Mutational analysis of a nanobody designed against the protease Prp

The target is the ribosomal processing cysteine protease Prp from Eubacteriales: MIKVTIYKKANSDTMGFYVSGHAGYADSGSDIVCSAVSALAITVVNSVERFCEEAFHVDSNQKNGDMKFLFDEQPGHDALLIMGVFETGITDISESYSDFVCITFKEV

The starting binder is a nanobody (VHH), numbered sequentially along its chain: EVQLVESGGGLVKPGGSLRLSCAASGFISSISQMAWFRQAPGKEREFVSAINKKGSISYADSVKGRFTISRDNAKNSLYLQMNSLRAEDTAVYYCAANARDSNFIINRYWGQGTLVTVSS

Folding the sequences together gives this model.
């Protein structure tokens, strides 16, 4: 089971995410889902870095595949739009592969 | 991989100044942003200031007007000029950098920290 936590402020702004459950786990169905989630998460982080100005940090563990992304400061419009792309993509994956992905929201 | 080494910490009286330095080495061409954080005893590590590759700068509200961040890309060094220091500025100051690891995934790298004490 891939677990995705989306970190939200009280005003609904998305401050980041935590993806876990990649750690050496390899079912034939979950290999496809792990790849989709990883590609989405990596692309979103790279897009924030490339197109946005806000400071952020990423904690990534190559041995288990976990990734945590958090803004260090309040994200602006473009950063929040990219986070909306993450939420759209992860929601679509979760709906298509509901036995393999669980999404949780956490207020920060 | 990126390695960060801070220097310039020390003891200073309230109202004084210090300049922190951070030297980056390793895979420095992948660095996209650098930042200063600080951690006071019994508190969480907090954001102080950041500068990105494009030269965009941000500061925490508590340090605006007193602290100045700068980056020398030729020397791969980050600086923090701290003026008008207060007792509340006492903390371990950490240099941080976002850079790509060997798999080209962005990660955050931290220095070991340098202690700043503001005391009479």
């Amino acid at each position: 089971m891939i677990k995705v936590t989306i970190y939200k402020k009280a005003n609904s702004d998305t401050m980041g995410f935590y993806v876990s459950g990649h750690a050496g786990y390899a079912d034939s169905g979950s290999d496809i889902v792990c790849s989709a989630v990883s590609a989405l998460a990596i692309t979103v982080v790279n897009s924030v870095e490339r197109f946005c100005e806000e400071a952020f940090h990423v904690d990534s563990n190559q041995k288990n595949g976990d990734m945590k992304f958090l803004f260090d400061e309040q994200p602006g419009h473009d950063a929040l739009l990219i986070m909306g792309v993450f939420e759209t993509g992860i929601t679509d994956i979760s709906e298509s592969y509901s036995d393999f992905v669980c999404i949780t929201f956490k207020e920060v | 991989e990126v390695q960060l080494v801070e220097s310039g910490g020390g003891l200073v009286k309230p109202g004084g100044s210090l300049r922190l330095s951070c030297a980056a080495s390793g895979f420095i061409s992948s660095i996209s942003q650098m930042a200063w954080f600080r951690q006071a005893p019994g508190k969480e590590r907090e954001f102080v200031s950041a500068i990105n590759k494009k030269g965009s700068i941000s500061y925490a509200d508590s340090v605006k007007g007193r602290f100045t961040i700068s980056r020398d890309n030729a020397k791969n060094s980050l600086y923090l000029q701290m003026n008008s220091l207060r007792a509340e500025d006492t903390a371990v100051y950490y240099c941080a950098a976002n850079a790509r690891d060997s798999n080209f995934i962005i990660n955050r790298y931290w220095g070991q920290g340098t202690l700043v004490t503001v005391s009479s």

All structures and binding effects described here are computed, and experiments might show something different.

1. Asn98→Met + Ile105→Leu alters CDR3, where Asn98 hydrogen-bonds to the backbone of target Phe56 and Ile105 rests against target Ile42. Predicted binding is greatly reduced, and the starting design remains the reference. The variant cannot be placed reliably on the target. Methionine cannot replace the amide's hydrogen bond, which may matter, but this pair does not separate the two mutations.

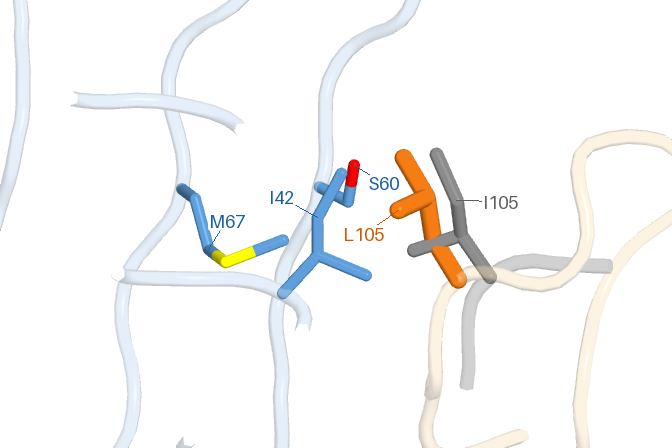
Ile105→Leu, overlaid on the earlier design's pose near target Ile42, Ser60 and Met67, with the old side chain gray, the new one orange and target residues blue. Only one of the repeated predictions is pictured each time, with dashes for its possible hydrogen bonds; the text follows the consensus of the predictions, so the two can differ.

2. Gln33→Arg + Arg100→Trp changes CDR1 and CDR3. Gln33 touches target Ala55 and bonds to the Phe56 backbone, while Arg100 hydrogen-bonds to target Asn46 and forms a salt bridge with Glu49. The variant comes out far behind in the prediction, with no dependable binding geometry. Losing either set of polar contacts could be responsible.

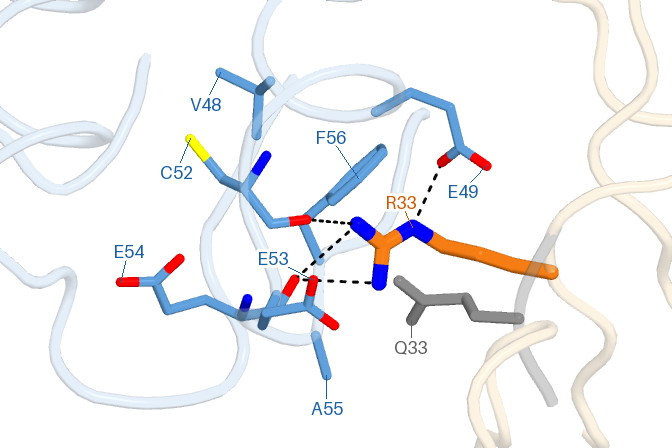
Gln33→Arg beside target Glu49, Ala55 and Phe56.

3. Lys53→Tyr + Ser58→Arg lies in CDR2, where Lys53 has no consistent partner and Ser58 hydrogen-bonds to target Glu73. The modelled interface improves, and this variant becomes the reference. Tyr53 lies against target Glu49, and Arg58 reaches target Glu53 and Glu73, forming a salt bridge with the latter. Added packing and a positive charge facing acidic loops are both plausible contributors, though neither is isolated.

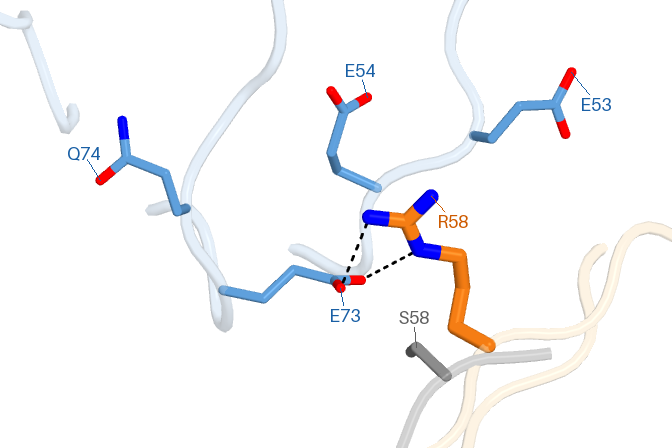
Ser58→Arg with target Glu53, Glu54, Glu73 and Gln74.

4. Asn52→Asp replaces a CDR2 amide that hydrogen-bonds to target Glu53. The modelled interaction gets weaker. Asp52 loses that bond and only grazes target Cys52. Because the two side chains are nearly the same shape, the likely cause is the exchange of a hydrogen-bond donor for a negative charge near a glutamate.

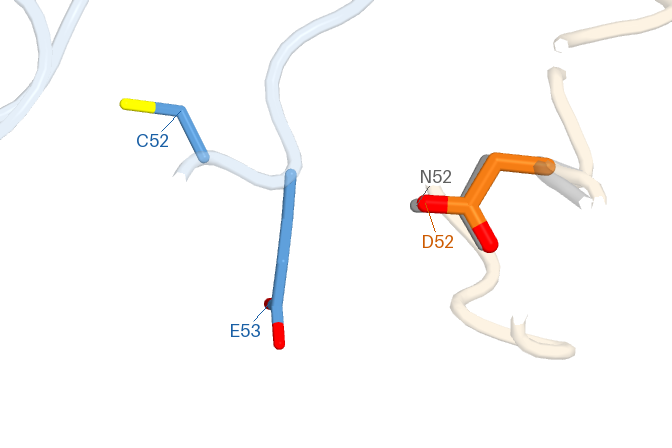
Asn52→Asp next to target Cys52 and Glu53.

5. Arg58→His + Ile105→Asn replaces the arginine spanning target Glu53 and Glu73 and the isoleucine that now touches target Gln62. Predicted binding is reduced. His58 still meets both glutamates, but a hydrogen bond replaces the salt bridge, and Asn105 makes only marginal contact with target Ile42. The lost charge, the lost nonpolar contact or both may account for the decline.

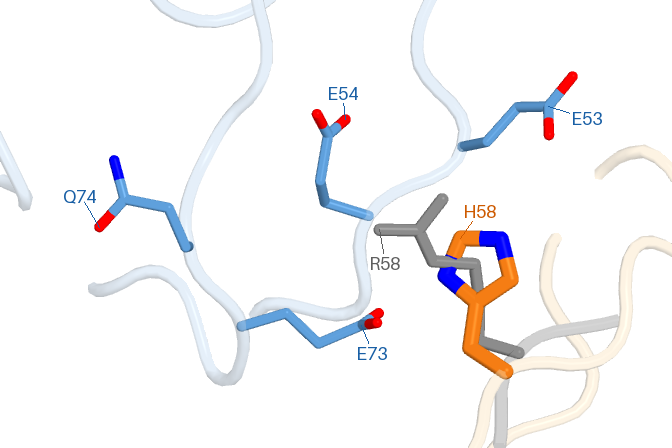
Arg58→His facing target Glu53, Glu54, Glu73 and Gln74.

6. Asn52→Tyr puts an aromatic ring in place of the amide bonded to target Glu53. The modelled interface deteriorates sharply, and no reliable arrangement of the complex emerges. The ring is probably too bulky for this site. Like aspartate, it also removes the amide, which appears well matched to the glutamate.

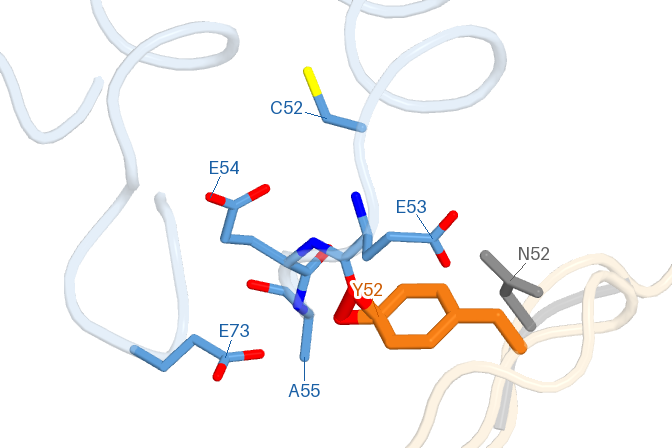
Asn52→Tyr near target Cys52, Glu53, Ala55 and Glu73.

7. Asn103→Ser shortens a CDR3 residue that only brushes target Gln62. Predicted binding is essentially unchanged, so the reference keeps Asn103. Ser103 hydrogen-bonds to Gln62, but binder Tyr53, Ile105 and Ile106 lose contacts, which may offset the new bond.

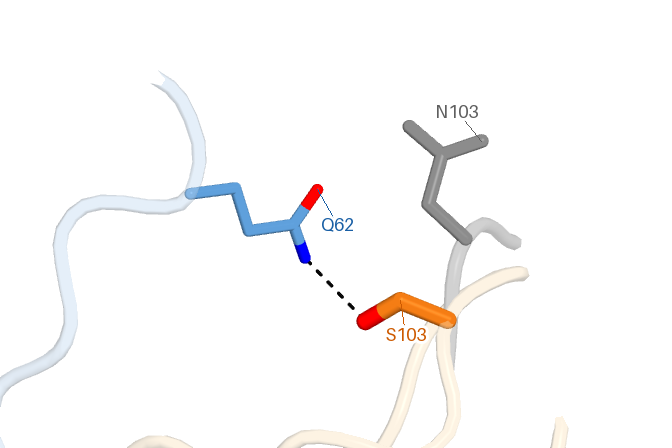
Asn103→Ser beside target Gln62.

8. Lys54→Glu reverses the charge of a CDR2 residue that bonds to the backbone of target Arg50 and forms a salt bridge with target Glu53. This variant comes out behind in the prediction. The new glutamate finds no lasting partner, and neighbouring Tyr53 loses its contact with target Glu49. A carboxylate cannot donate hydrogen bonds to backbone carbonyls and is probably repelled by this acidic patch.

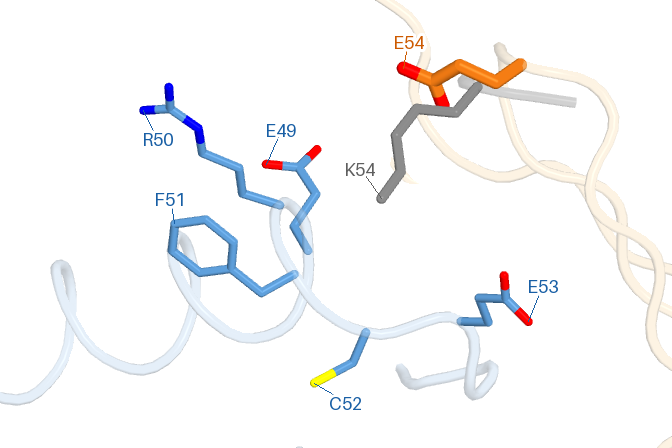
Lys54→Glu alongside the target segment from Glu49 to Glu53.

9. Ile106→Leu moves the branch point of a CDR3 residue that contacts target Val58 and makes a backbone hydrogen bond to target Ser60. Predicted binding is improved, and the mutation is carried forward. Leu106 sits against target Phe56. Since size and hydrophobicity hardly change, a better shape match to the target strand is the likely explanation.

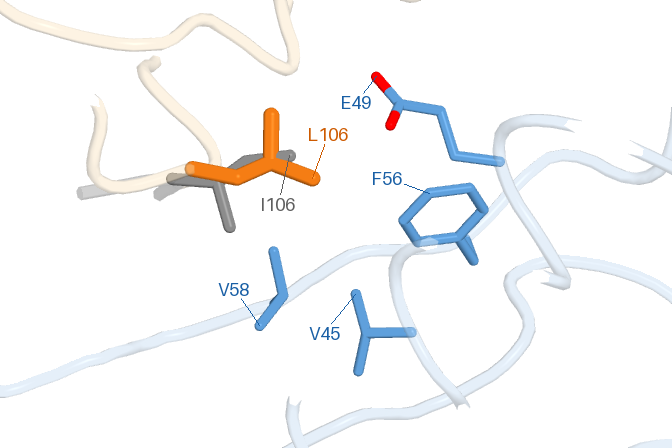
Ile106→Leu among target Val45, Glu49, Phe56 and Val58.

10. Ile105→Leu, this time alone, changes the residue touching target Gln62. The variant comes out about level in the prediction and is not retained. Leu105 contacts both target Ser60 and Gln62. This tolerance points to Asn98→Met as the damaging mutation in variant 1, although the surrounding sequence has since changed.

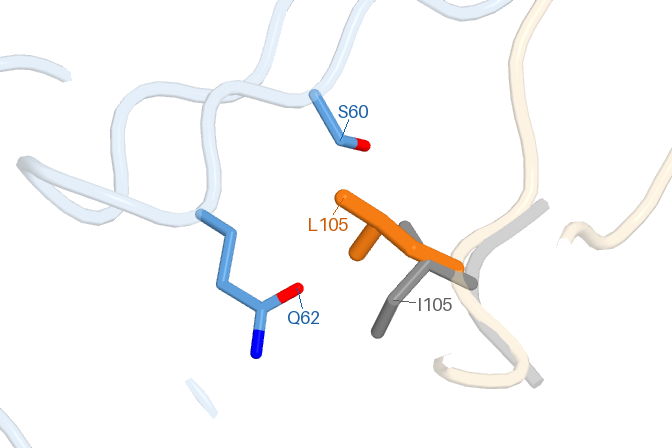
Ile105→Leu with target Ser60 and Gln62.

11. Leu106→Phe enlarges the side chain lying against target Phe56. The modelled interaction gets much weaker. Phe106 gives up that contact and scarcely reaches target Val58, while binder Arg100 loses its bonds to target Asn46 and Glu49. The rigid ring probably cannot fit where leucine does and disturbs the rest of CDR3.

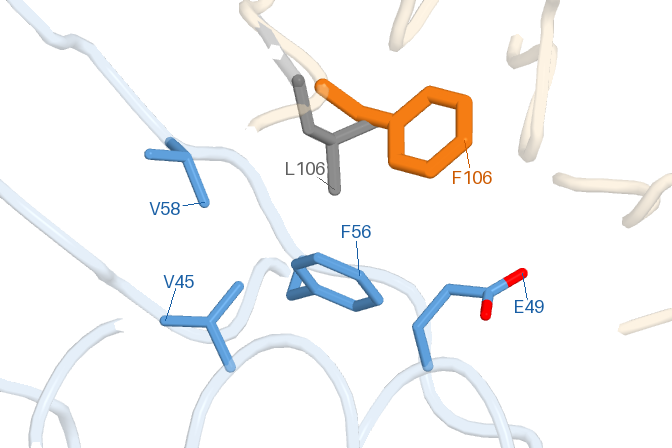
Leu106→Phe near target Val45, Glu49, Phe56 and Val58.

12. Asn98→Phe replaces the amide bonded to the backbone of target Phe56. Predicted binding is greatly reduced, and the binder's position becomes uncertain. Both variants with a larger, nonpolar residue here behave this way, suggesting that the site needs a compact side chain able to hydrogen-bond to the strand.

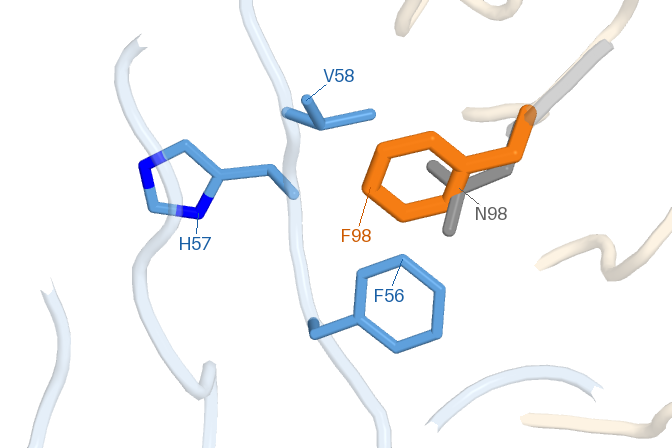
Asn98→Phe, overlaid on the earlier design's pose, with target Phe56, His57 and Val58.

13. Ser56→Asp changes a CDR2 residue that touches and hydrogen-bonds to target Glu53. The modelled interaction gets stronger, and the variant becomes the reference. Asp56 stays against Glu53 despite their like charges, so its own contacts do not explain the gain. Binder Arg58, however, acquires a salt bridge to Glu53, and the aspartate may help to position it.

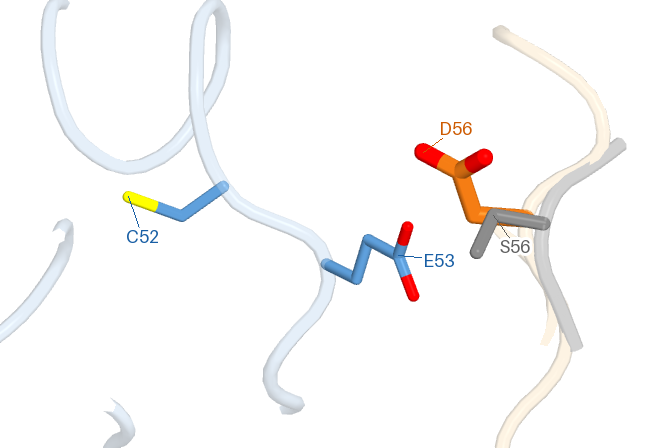
Ser56→Asp beside target Cys52 and Glu53.

14. Arg108→Ser shortens a CDR3 residue that bonds to the backbone of target Phe56, leans on His57, pairs backbone to backbone with Val58 and forms a salt bridge with Asp72. The variant comes out ahead in the prediction and is adopted as the reference. Ser108 gives up the Phe56 and Asp72 interactions, keeps the others and adds a side-chain hydrogen bond to the Val58 backbone. Binder Leu106 also gains a backbone bond to target Ser60. A small hydroxyl group may let CDR3 settle along the strand well enough to outweigh the lost salt bridge.

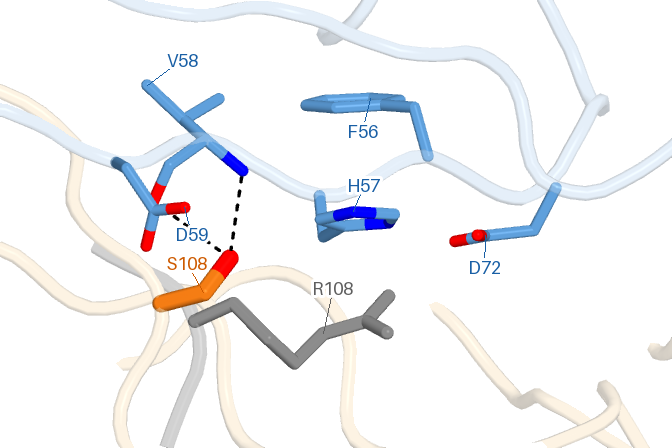
Arg108→Ser with target Phe56, His57, Val58, Asp59 and Asp72.

15. Leu106→Asp introduces a charge where leucine meets target Phe56 and makes a backbone bond to Ser60. The modelled interface deteriorates. Asp106 keeps the backbone bond but lies against target Val45 and Val58, close to Glu49. Placing a carboxylate among nonpolar groups and near another acid is probably costly.

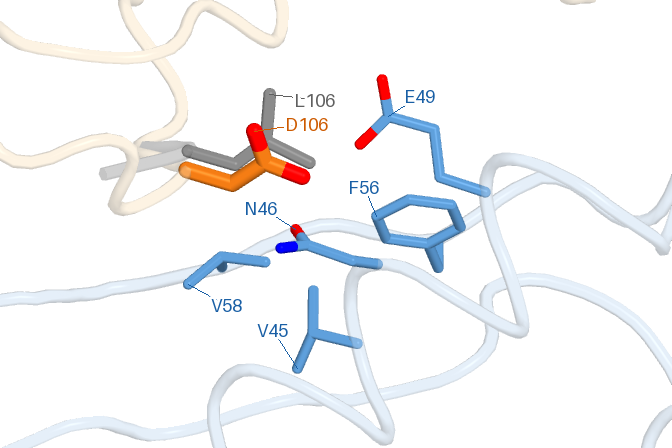
Leu106→Asp among target Val45, Glu49, Phe56 and Val58.

16. Ser108→Leu substitutes a nonpolar side chain for the serine that touches target His57 and bonds to the Val58 backbone. Predicted binding is reduced. Leu108 contacts target His57 and Asp59 but no longer hydrogen-bonds to Val58, and binder Asn98 shifts its bond from target Phe56 to Val58. The branched side chain seems to disturb the alignment of CDR3 with the strand.

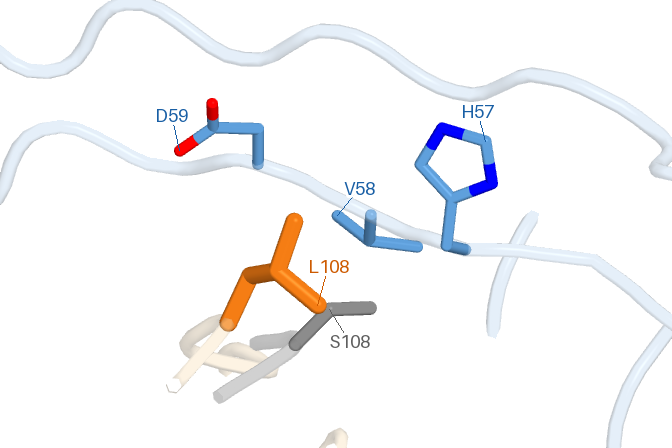
Ser108→Leu against target His57, Val58 and Asp59.

17. Ser108→Asp places an acid at the same site beside target His57 and Val58. The variant falls far behind in the prediction. Asp108 preserves the serine's contacts, though binder framework residue Trp110 loses touch with His57, so contacts alone hardly explain so large an effect. Repulsion from target Asp59 or Asp72, or the cost of removing water from the charge, may be responsible.

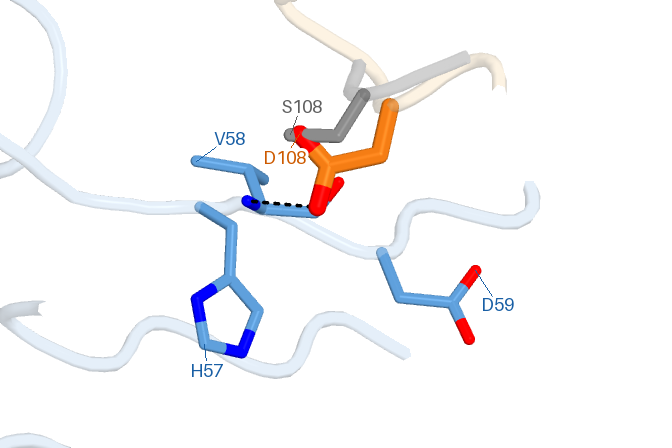
Ser108→Asp beside target His57, Val58 and Asp59.

The best design carries Lys53→Tyr + Ser56→Asp + Ser58→Arg + Ile106→Leu + Arg108→Ser. Its predicted binding is greatly improved over the start, and its interface is modelled with confidence.

Its sequence is: EVQLVESGGGLVKPGGSLRLSCAASGFISSISQMAWFRQAPGKEREFVSAINYKGDIRYADSVKGRFTISRDNAKNSLYLQMNSLRAEDTAVYYCAANARDSNFILNSYWGQGTLVTVSS

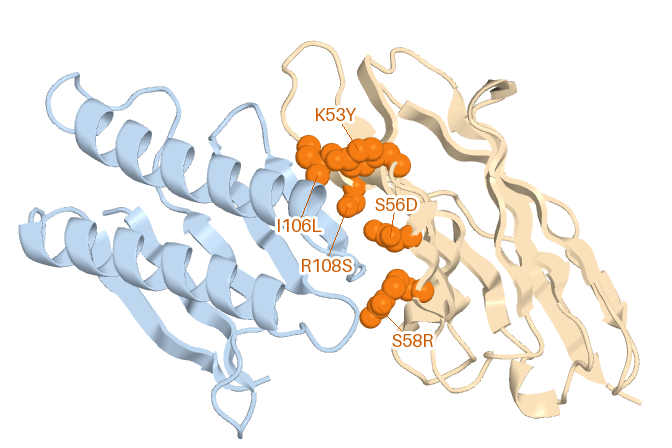
The final complex, with the target pale blue, the binder pale orange and side chains that differ from the start as orange spheres.

The predictions favor a binder whose CDR3 follows the target strand from Phe56 to Ser60 and hydrogen-bonds to its backbone. Binder Asn98, Asn107 and Ser108 do this, supported by Gln33 of CDR1. Among the residues tried, position 98 prefers its small amide, position 108 a small neutral hydroxyl, and position 106 the aliphatic shape of leucine. Positions 103 and 105 tolerate conservative changes. Binder Arg100 links CDR3 to Asn46 and Glu49 on the target helix, and framework Phe37, Phe47 and Trp110 add packing, though none of these is tested alone.

Against the acidic surface formed by target Glu49, Glu53 and Glu73, the predictions favor hydrogen-bond donors and positive charges in CDR2: Asn52, Lys54 and Arg58, the last introduced together with Tyr53. Acids are disfavored at binder positions 52, 54, 106 and 108, with Asp56 a local exception. Aromatic rings at 52, 98 and 106 are also best avoided, since each brings a large loss in predicted binding.